# Antibody Fv mutations against a bacterial GIY-YIG domain-containing protein

Target, a bacterial GIY-YIG domain-containing protein: MEVTVYILRCADGSYYTGLTKQDIEARVWEHNAAIYDGYTRHRLPVELVFTETYDRILDAIVRERQIKGWSRVKKQALIAMNYEGLPELSKNRSKRSG

Starting Fv: VH: QVQLQESGAEVMKPGASVKISCKATGYTSNYNPMEWVKQRPGHGLEWIGEINLLSGKTYYNEKFKGKATFTADTSSNTAYMQLSSLTSEDSAVYYCARRDGYNTYWGQGTTLTVSS VL: DIELTQSPATLSVTPGDSVSLSCRASQSVDKDLHWYQQKSHESPRLLIKYASTSVSGIPSRFSGSGSGTDFTLSINSVETEDFGMYFCQQTGDDPLTFGGGTKLEIK

Modelled complex:
Amino acid sequence: MEVTVYILRCADGSYYTGLTKQDIEARVWEHNAAIYDGYTRHRLPVELVFTETYDRILDAIVRERQIKGWSRVKKQALIAMNYEGLPELSKNRSKRSG
Amino acid sequence: QVQLQESGAEVMKPGASVKISCKATGYTSNYNPMEWVKQRPGHGLEWIGEINLLSGKTYYNEKFKGKATFTADTSSNTAYMQLSSLTSEDSAVYYCARRDGYNTYWGQGTTLTVSS
Amino acid sequence: DIELTQSPATLSVTPGDSVSLSCRASQSVDKDLHWYQQKSHESPRLLIKYASTSVSGIPSRFSGSGSGTDFTLSINSVETEDFGMYFCQQTGDDPLTFGGGTKLEIK
């Protein structure tokens, strides 16, 4: 079973982290269609900026919670597809690299 | 550019119904809701509710449930609000509005006068 | 419902003055607070979105600040075209609500 962890960029510039067993394009459509009466409904439109897939839902849940707790800078680094840089940004706050 | 054009002013009798339209032009995305707002002197601005033009999903202010009904025609990018069982309290200017990630666009307003 | 209380109700100023308008929410709306201008016989115009984010085409003399329950719209060096009504609106919770407004008028 494929589970997708994803990040949306909202209209206010904030980031929403989620996970889904659905097709990711369908999930993004549902956010933009205001199907969910939650965080994104008042911050439309939203744009998909990151996905990561997992075979096991427990692994996806752990990852989704990890990403959700990250600073804006760490999320931006992940979105730029520089996964090796994220631990460095987390550990060394005096080294700010884009 | 983006414009919201409302239907013209209406004069109605108590107990009647009216349907106000709001057509969006210069705007191609249906991801954002079309909102409806009532303005009367002394009562400020009141949010009636919204309709998502992509899904038809509606959200109403509880105060206006049973009074207002939203529909939409996505092919013409037009939203409608029907006001039923009109009373003098329904006399107001009604705006449609649409937010995107950059701005809020407002219709010119539709003046409704309900008098016997 | 989240009540938005705007103060003062009326603010009389001379062009060139700098002013601050207050909007206070009855509970936290985070940054989901927006400012509109409405001139006589016109539709509202968005000035500031999400408490402090600028809007394209709005003069830089308009700025917003605040988060949670206390918000401020600042106008540096008021111009004659700025006189009119100012409303705050919250979008943090349904029903969406507006403040009662502040009238900015020439002294």

All structures and outcomes here are predicted, and none is measured.

## Variant 1: H:K57→L

Scoring H:K57→L suggests poorer binding than the starting design, which remains the incumbent. (H: and L: mark the binder's sequentially numbered heavy and light chains; target residues have no prefix.) This CDR-H2 lysine only grazes A33, A34 and I35. The leucine variant cannot be placed reliably, so contacts do not explain the loss.

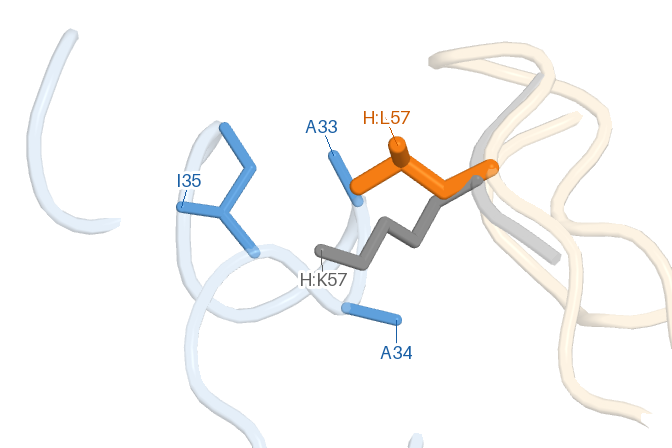
H:K57→L beside A33, A34 and I35, with the old side chain gray, the new one orange and target residues blue. Throughout, dashed lines are the polar contacts of just the one model drawn; the description keeps to bonds found in a majority of the models.

## Variant 2: H:N30→S, H:P33→T, H:G101→F

With H:N30→S, H:P33→T and H:G101→F introduced, predicted affinity rises, and all three carry forward. In CDR-H3, glycine only brushes A11, L44 and P45, whereas phenylalanine packs against A11 and P45. Neither CDR-H1 position holds a steady contact before or after. Added nonpolar packing is a plausible cause, although no mutation is tested alone.

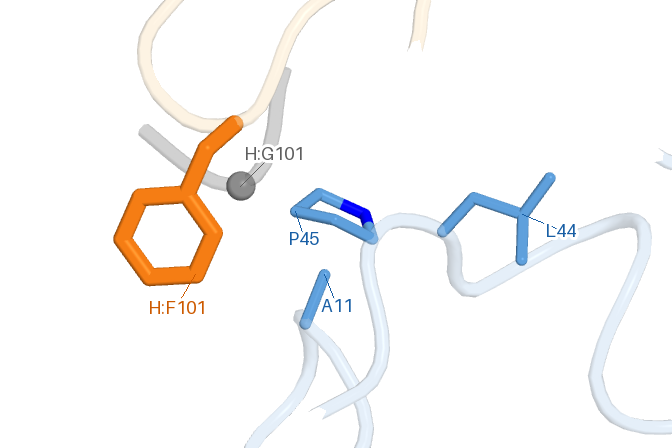
H:G101→F with target A11, L44 and P45.

## Variant 3: H:S55→R, H:F101→I, L:Y50→K, L:D94→P

When H:S55→R, H:F101→I, L:Y50→K and L:D94→P are introduced, the modelled complex is far weaker, and the incumbent stays. Beforehand, H:S55 hydrogen-bonds to the A33 backbone, H:F101 rests on A11 and P45, L:Y50 lies against A11 and D12, and L:D94 forms a salt bridge with R41. The variant has no dependable pose, and any of these contacts could be at stake.

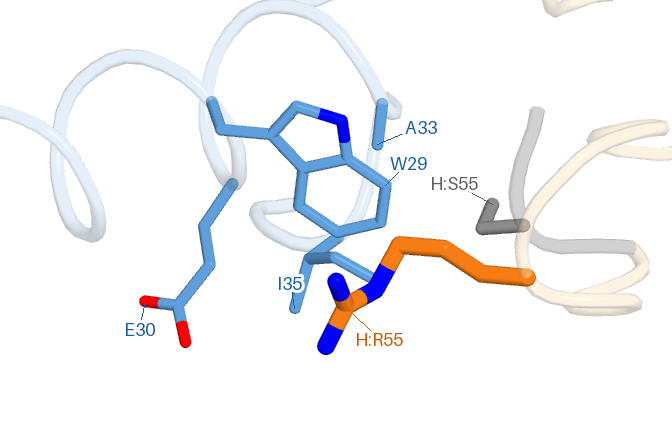
H:S55→R near W29, E30, A33 and I35, with the variant overlaid on the earlier pose.

## Variant 4: H:L54→Q, H:S55→K, L:D32→W

In terms of predicted binding, combining H:L54→Q, H:S55→K and L:D32→W is a large step backward, and the set is dropped. In the incumbent, H:L54 packs against W29 and A33, H:S55 bonds to the A33 backbone, and L:D32 pairs with R43 despite the nearby negative D12. The new arrangement is uncertain, but losing a nonpolar side chain, a small hydroxyl or a complementary charge could each be costly.

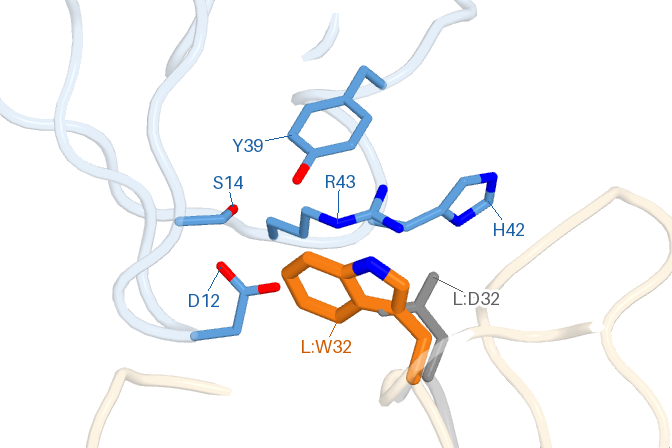
L:D32→W near D12, Y39, H42 and R43, with the variant overlaid on the earlier pose.

## Variant 5: H:Y31→S, H:R99→K, L:Y50→R, L:V55→I

Scoring H:Y31→S, H:R99→K, L:Y50→R and L:V55→I suggests better binding, making this the incumbent. In CDR-L2, L:R50 trades the tyrosine's A11 contact for S14 and adds a salt bridge to D12, though it approaches the positive R43. H:S31 keeps P45 but loses N32, H:K99 skims H42, L44 and P45, and L:I55 has no lasting contact.

Elsewhere, H:F101 gains V46 and E47, and L:K49 hydrogen-bonds to the A11 backbone. Both charge pairing and broader packing may contribute.

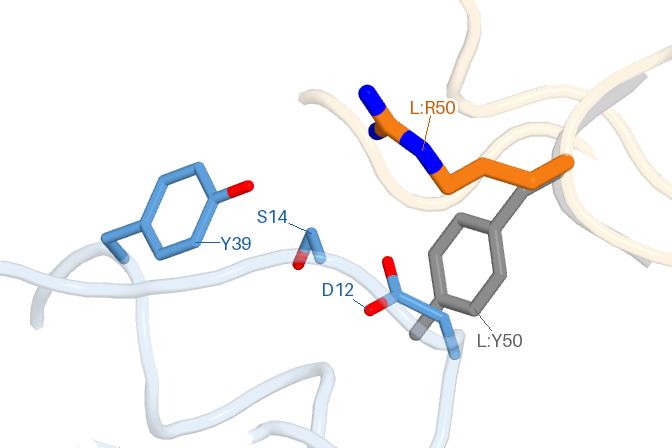
L:Y50→R with D12, S14 and Y39, the old binder overlaid on the new pose.

## Variant 6: H:S31→K

With H:S31→K introduced, computed affinity falls sharply, so serine stays. The serine sits against P45, whereas the lysine variant finds no reliable placement. Since tyrosine fits here in earlier designs, size alone is an unlikely cause; positive charge may be unwelcome near the loop bearing R41 and R43.

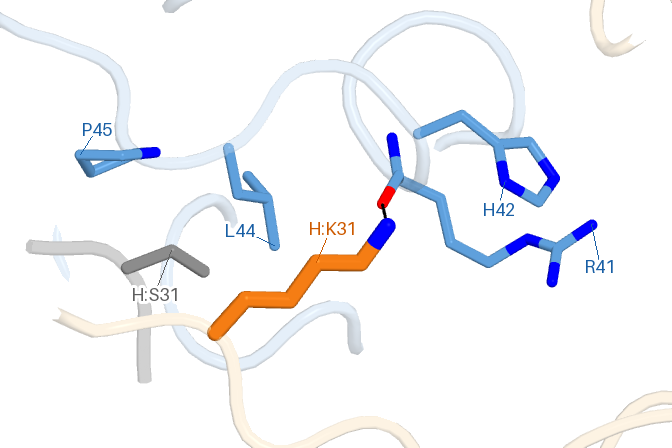
H:S31→K beside R41, H42, L44 and P45.

## Variant 7: H:E50→P, H:F101→V, L:D32→Y

When H:E50→P, H:F101→V and L:D32→Y are introduced, the predicted complex is much weaker, and none is kept. The set removes the acids that pair with R41 and R43, along with the ring that packs against R9–A11 and P45–E47. No trustworthy pose emerges, and the effects of lost charge, lost packing and proline's backbone constraint cannot be separated.

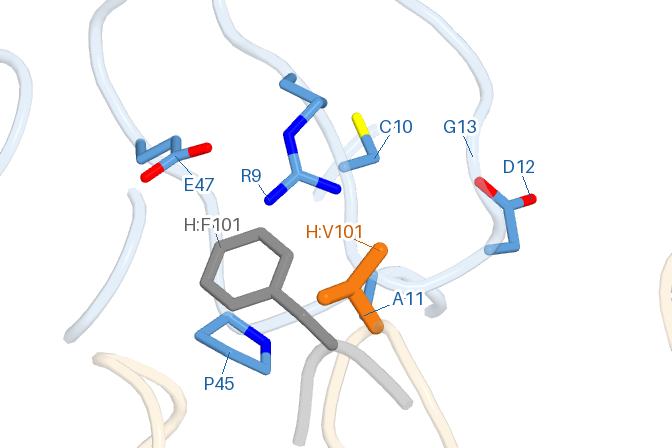
H:F101→V near R9, C10, A11, P45 and E47, with the variant overlaid on the earlier pose.

## Variant 8: H:S30→R, L:D32→E, L:R50→Y

In terms of modelled binding, combining H:S30→R, L:D32→E and L:R50→Y is a step backward from the incumbent, which stands. L:E32 preserves the R43 salt bridge, while H:R30 loses the serine's faint touch on P45. L:Y50 returns to A11 and D12 without a salt bridge, and H:F101 loses C10, V46 and E47. These losses largely reverse the contact gains of variant 5 and may explain the decline.

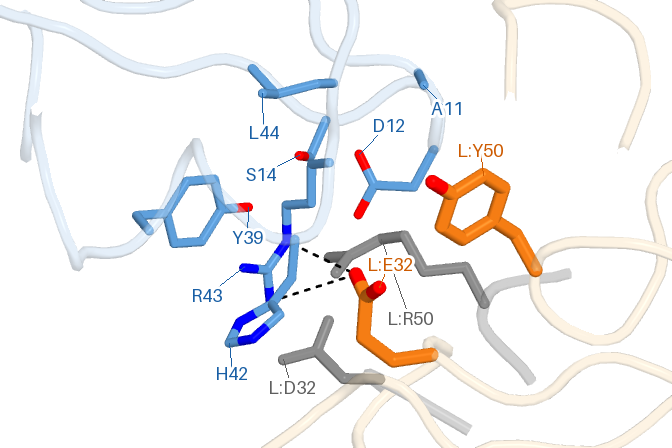
L:R50→Y and L:D32→E with A11, D12, S14 and R43.

## Variant 9: L:T91→H

Scoring L:T91→H suggests better binding, and the mutation joins the incumbent. The CDR-L3 threonine scarcely reaches H42 and R43, whereas histidine hydrogen-bonds to D12 and lies against R43. Its larger polar ring appears to span both residues, outweighing any repulsion as L:R50 comes near R72.

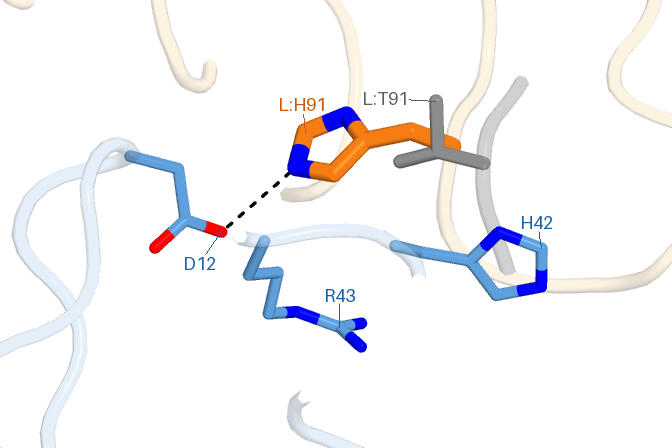
L:T91→H with target D12, H42 and R43.

## Variant 10: L:H91→N

With L:H91→N introduced, expected affinity falls, so histidine is retained. Asparagine bonds to the H42 backbone but gives up the D12 hydrogen bond and R43 packing. L:R50 also loses its D12 salt bridge, and H:L54 moves from W29 to N32. A backbone bond seems a poor substitute for engaging D12.

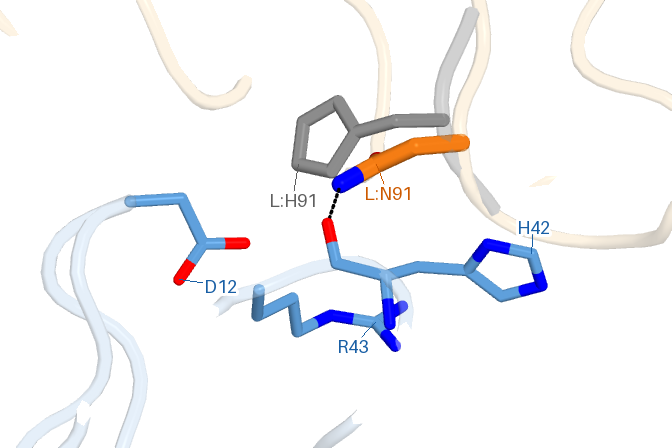
L:H91→N with target D12, H42 and R43.

## Variant 11: H:Y59→M

When H:Y59→M is introduced, the computed complex is far weaker, and tyrosine stays. This CDR-H2 tyrosine hydrogen-bonds to the A34 backbone and packs against D37 and R41; methionine keeps only R41. The pose shifts and L:D94 loses its R41 salt bridge, suggesting that the ring and hydroxyl help position both chains.

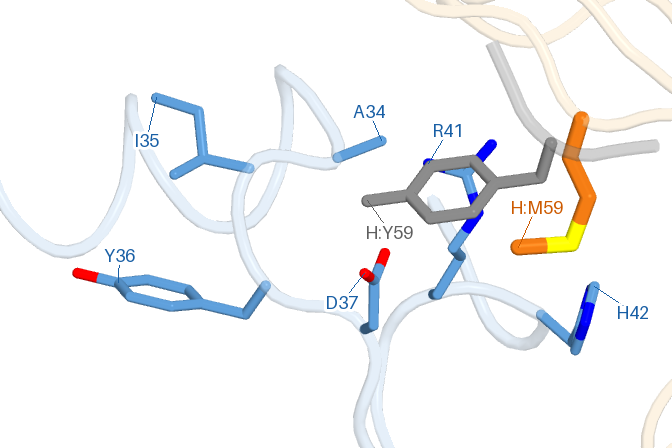
H:Y59→M beside A34, D37, R41 and H42.

## Variant 12: H:S31→G

In terms of predicted binding, H:S31→G is neither a clear gain nor a clear loss, and the incumbent stands. Both residues only graze P45, and H:L54 picks up N32 without evident benefit. The serine side chain probably contributes little.

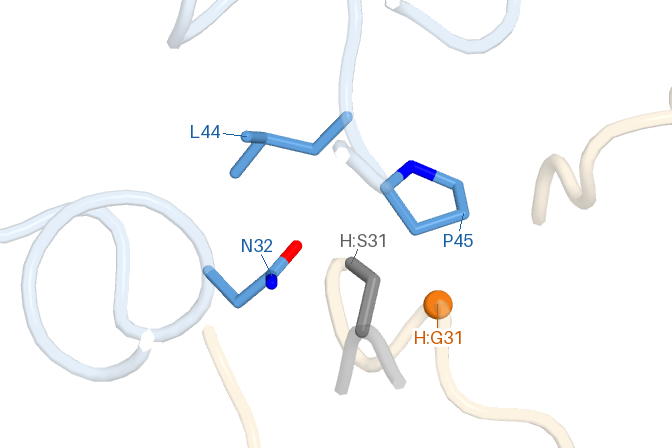
H:S31→G with N32, L44 and P45.

## Variant 13: H:S31→K, H:T33→I, H:D100→E, L:R50→E

Scoring H:S31→K, H:T33→I, H:D100→E and L:R50→E suggests much poorer binding, and all are discarded. In a shifted pose, H:K31 packs against L44 and H:I33 against A34, while H:E100 holds no steady contact; their predecessors touch the target only lightly. H:N52 loses its packing and moves its backbone bonding from N32 to A33 and A34.

L:E50 lies against A11 and D12, placing an acid where arginine forms a salt bridge. That reversal probably hurts, but H:S31→K is already damaging alone.

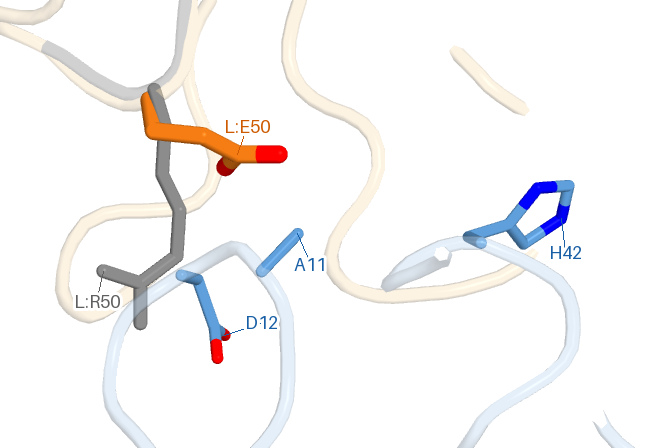
L:R50→E with A11, D12 and H42, the old binder overlaid on the new pose.

## Variant 14: L:V29→I

With L:V29→I introduced, modelled affinity holds about steady, and valine is kept. Neither CDR-L1 residue engages the target consistently. L:H91 loses its R43 packing at no apparent cost, hinting that its D12 bond matters more.

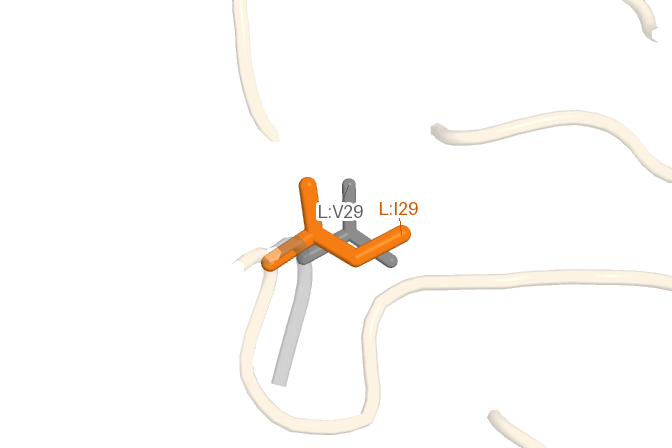
L:V29→I, with no target residue close enough to draw.

## Variant 15: L:S52→T

When L:S52→T is introduced, the predicted complex is essentially no different, leaving the incumbent in place. Neither residue at this CDR-L2 position maintains a target contact, so the extra methyl group probably has little to act on.

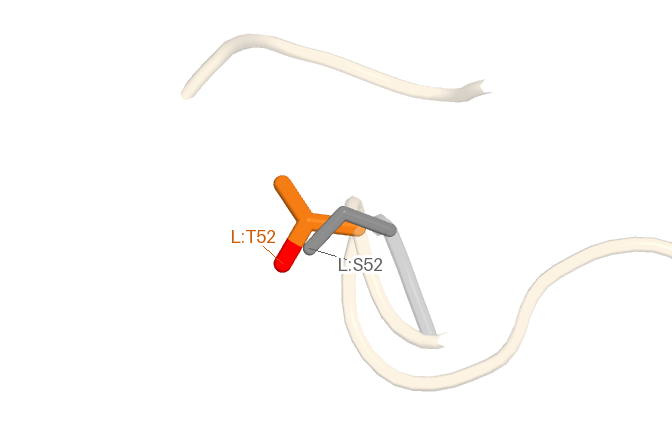
L:S52→T, with no target residue within drawing range.

## Final design and target preferences

Variant 9 is the overall best and is predicted to bind far better than the start. It carries H:N30→S, H:Y31→S, H:P33→T, H:R99→K, H:G101→F, L:Y50→R, L:V55→I and L:T91→H.

Final Fv: VH: QVQLQESGAEVMKPGASVKISCKATGYTSSSNTMEWVKQRPGHGLEWIGEINLLSGKTYYNEKFKGKATFTADTSSNTAYMQLSSLTSEDSAVYYCARKDFYNTYWGQGTTLTVSS VL: DIELTQSPATLSVTPGDSVSLSCRASQSVDKDLHWYQQKSHESPRLLIKRASTSISGIPSRFSGSGSGTDFTLSINSVETEDFGMYFCQQHGDDPLTFGGGTKLEIK

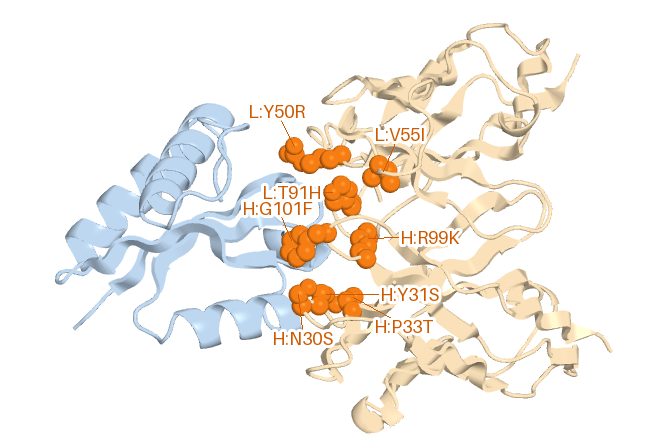
The final complex, with the target pale blue, the binder pale orange and side chains that differ from the start as orange spheres.

The predictions favor complementary charges: acids at H:E50 and L:D94 for R41, an acid at L:D32 for R43, and the basic L:R50 with the hydrogen-bonding L:H91 for D12. They also favor the aromatic H:F101 across C10, A11 and P45–E47, and H:Y59 for both packing and a bond to the A34 backbone. Nonpolar H:L54 and L:L96 cover W29 and H42 respectively, while polar H:N52, H:S55 and L:K49 bond to the target backbone. Of these positions, only H:Y59 and L:H91 are supported by single mutations; the rest are inferred from grouped mutations or contacts.

The predictions disfavor lysine in place of H:S31, leucine for H:K57, methionine for H:Y59 and asparagine for L:H91. Sets that remove the arginine-facing acids, shrink H:F101, replace L:R50 or put a long basic side chain at H:S55 also fare poorly.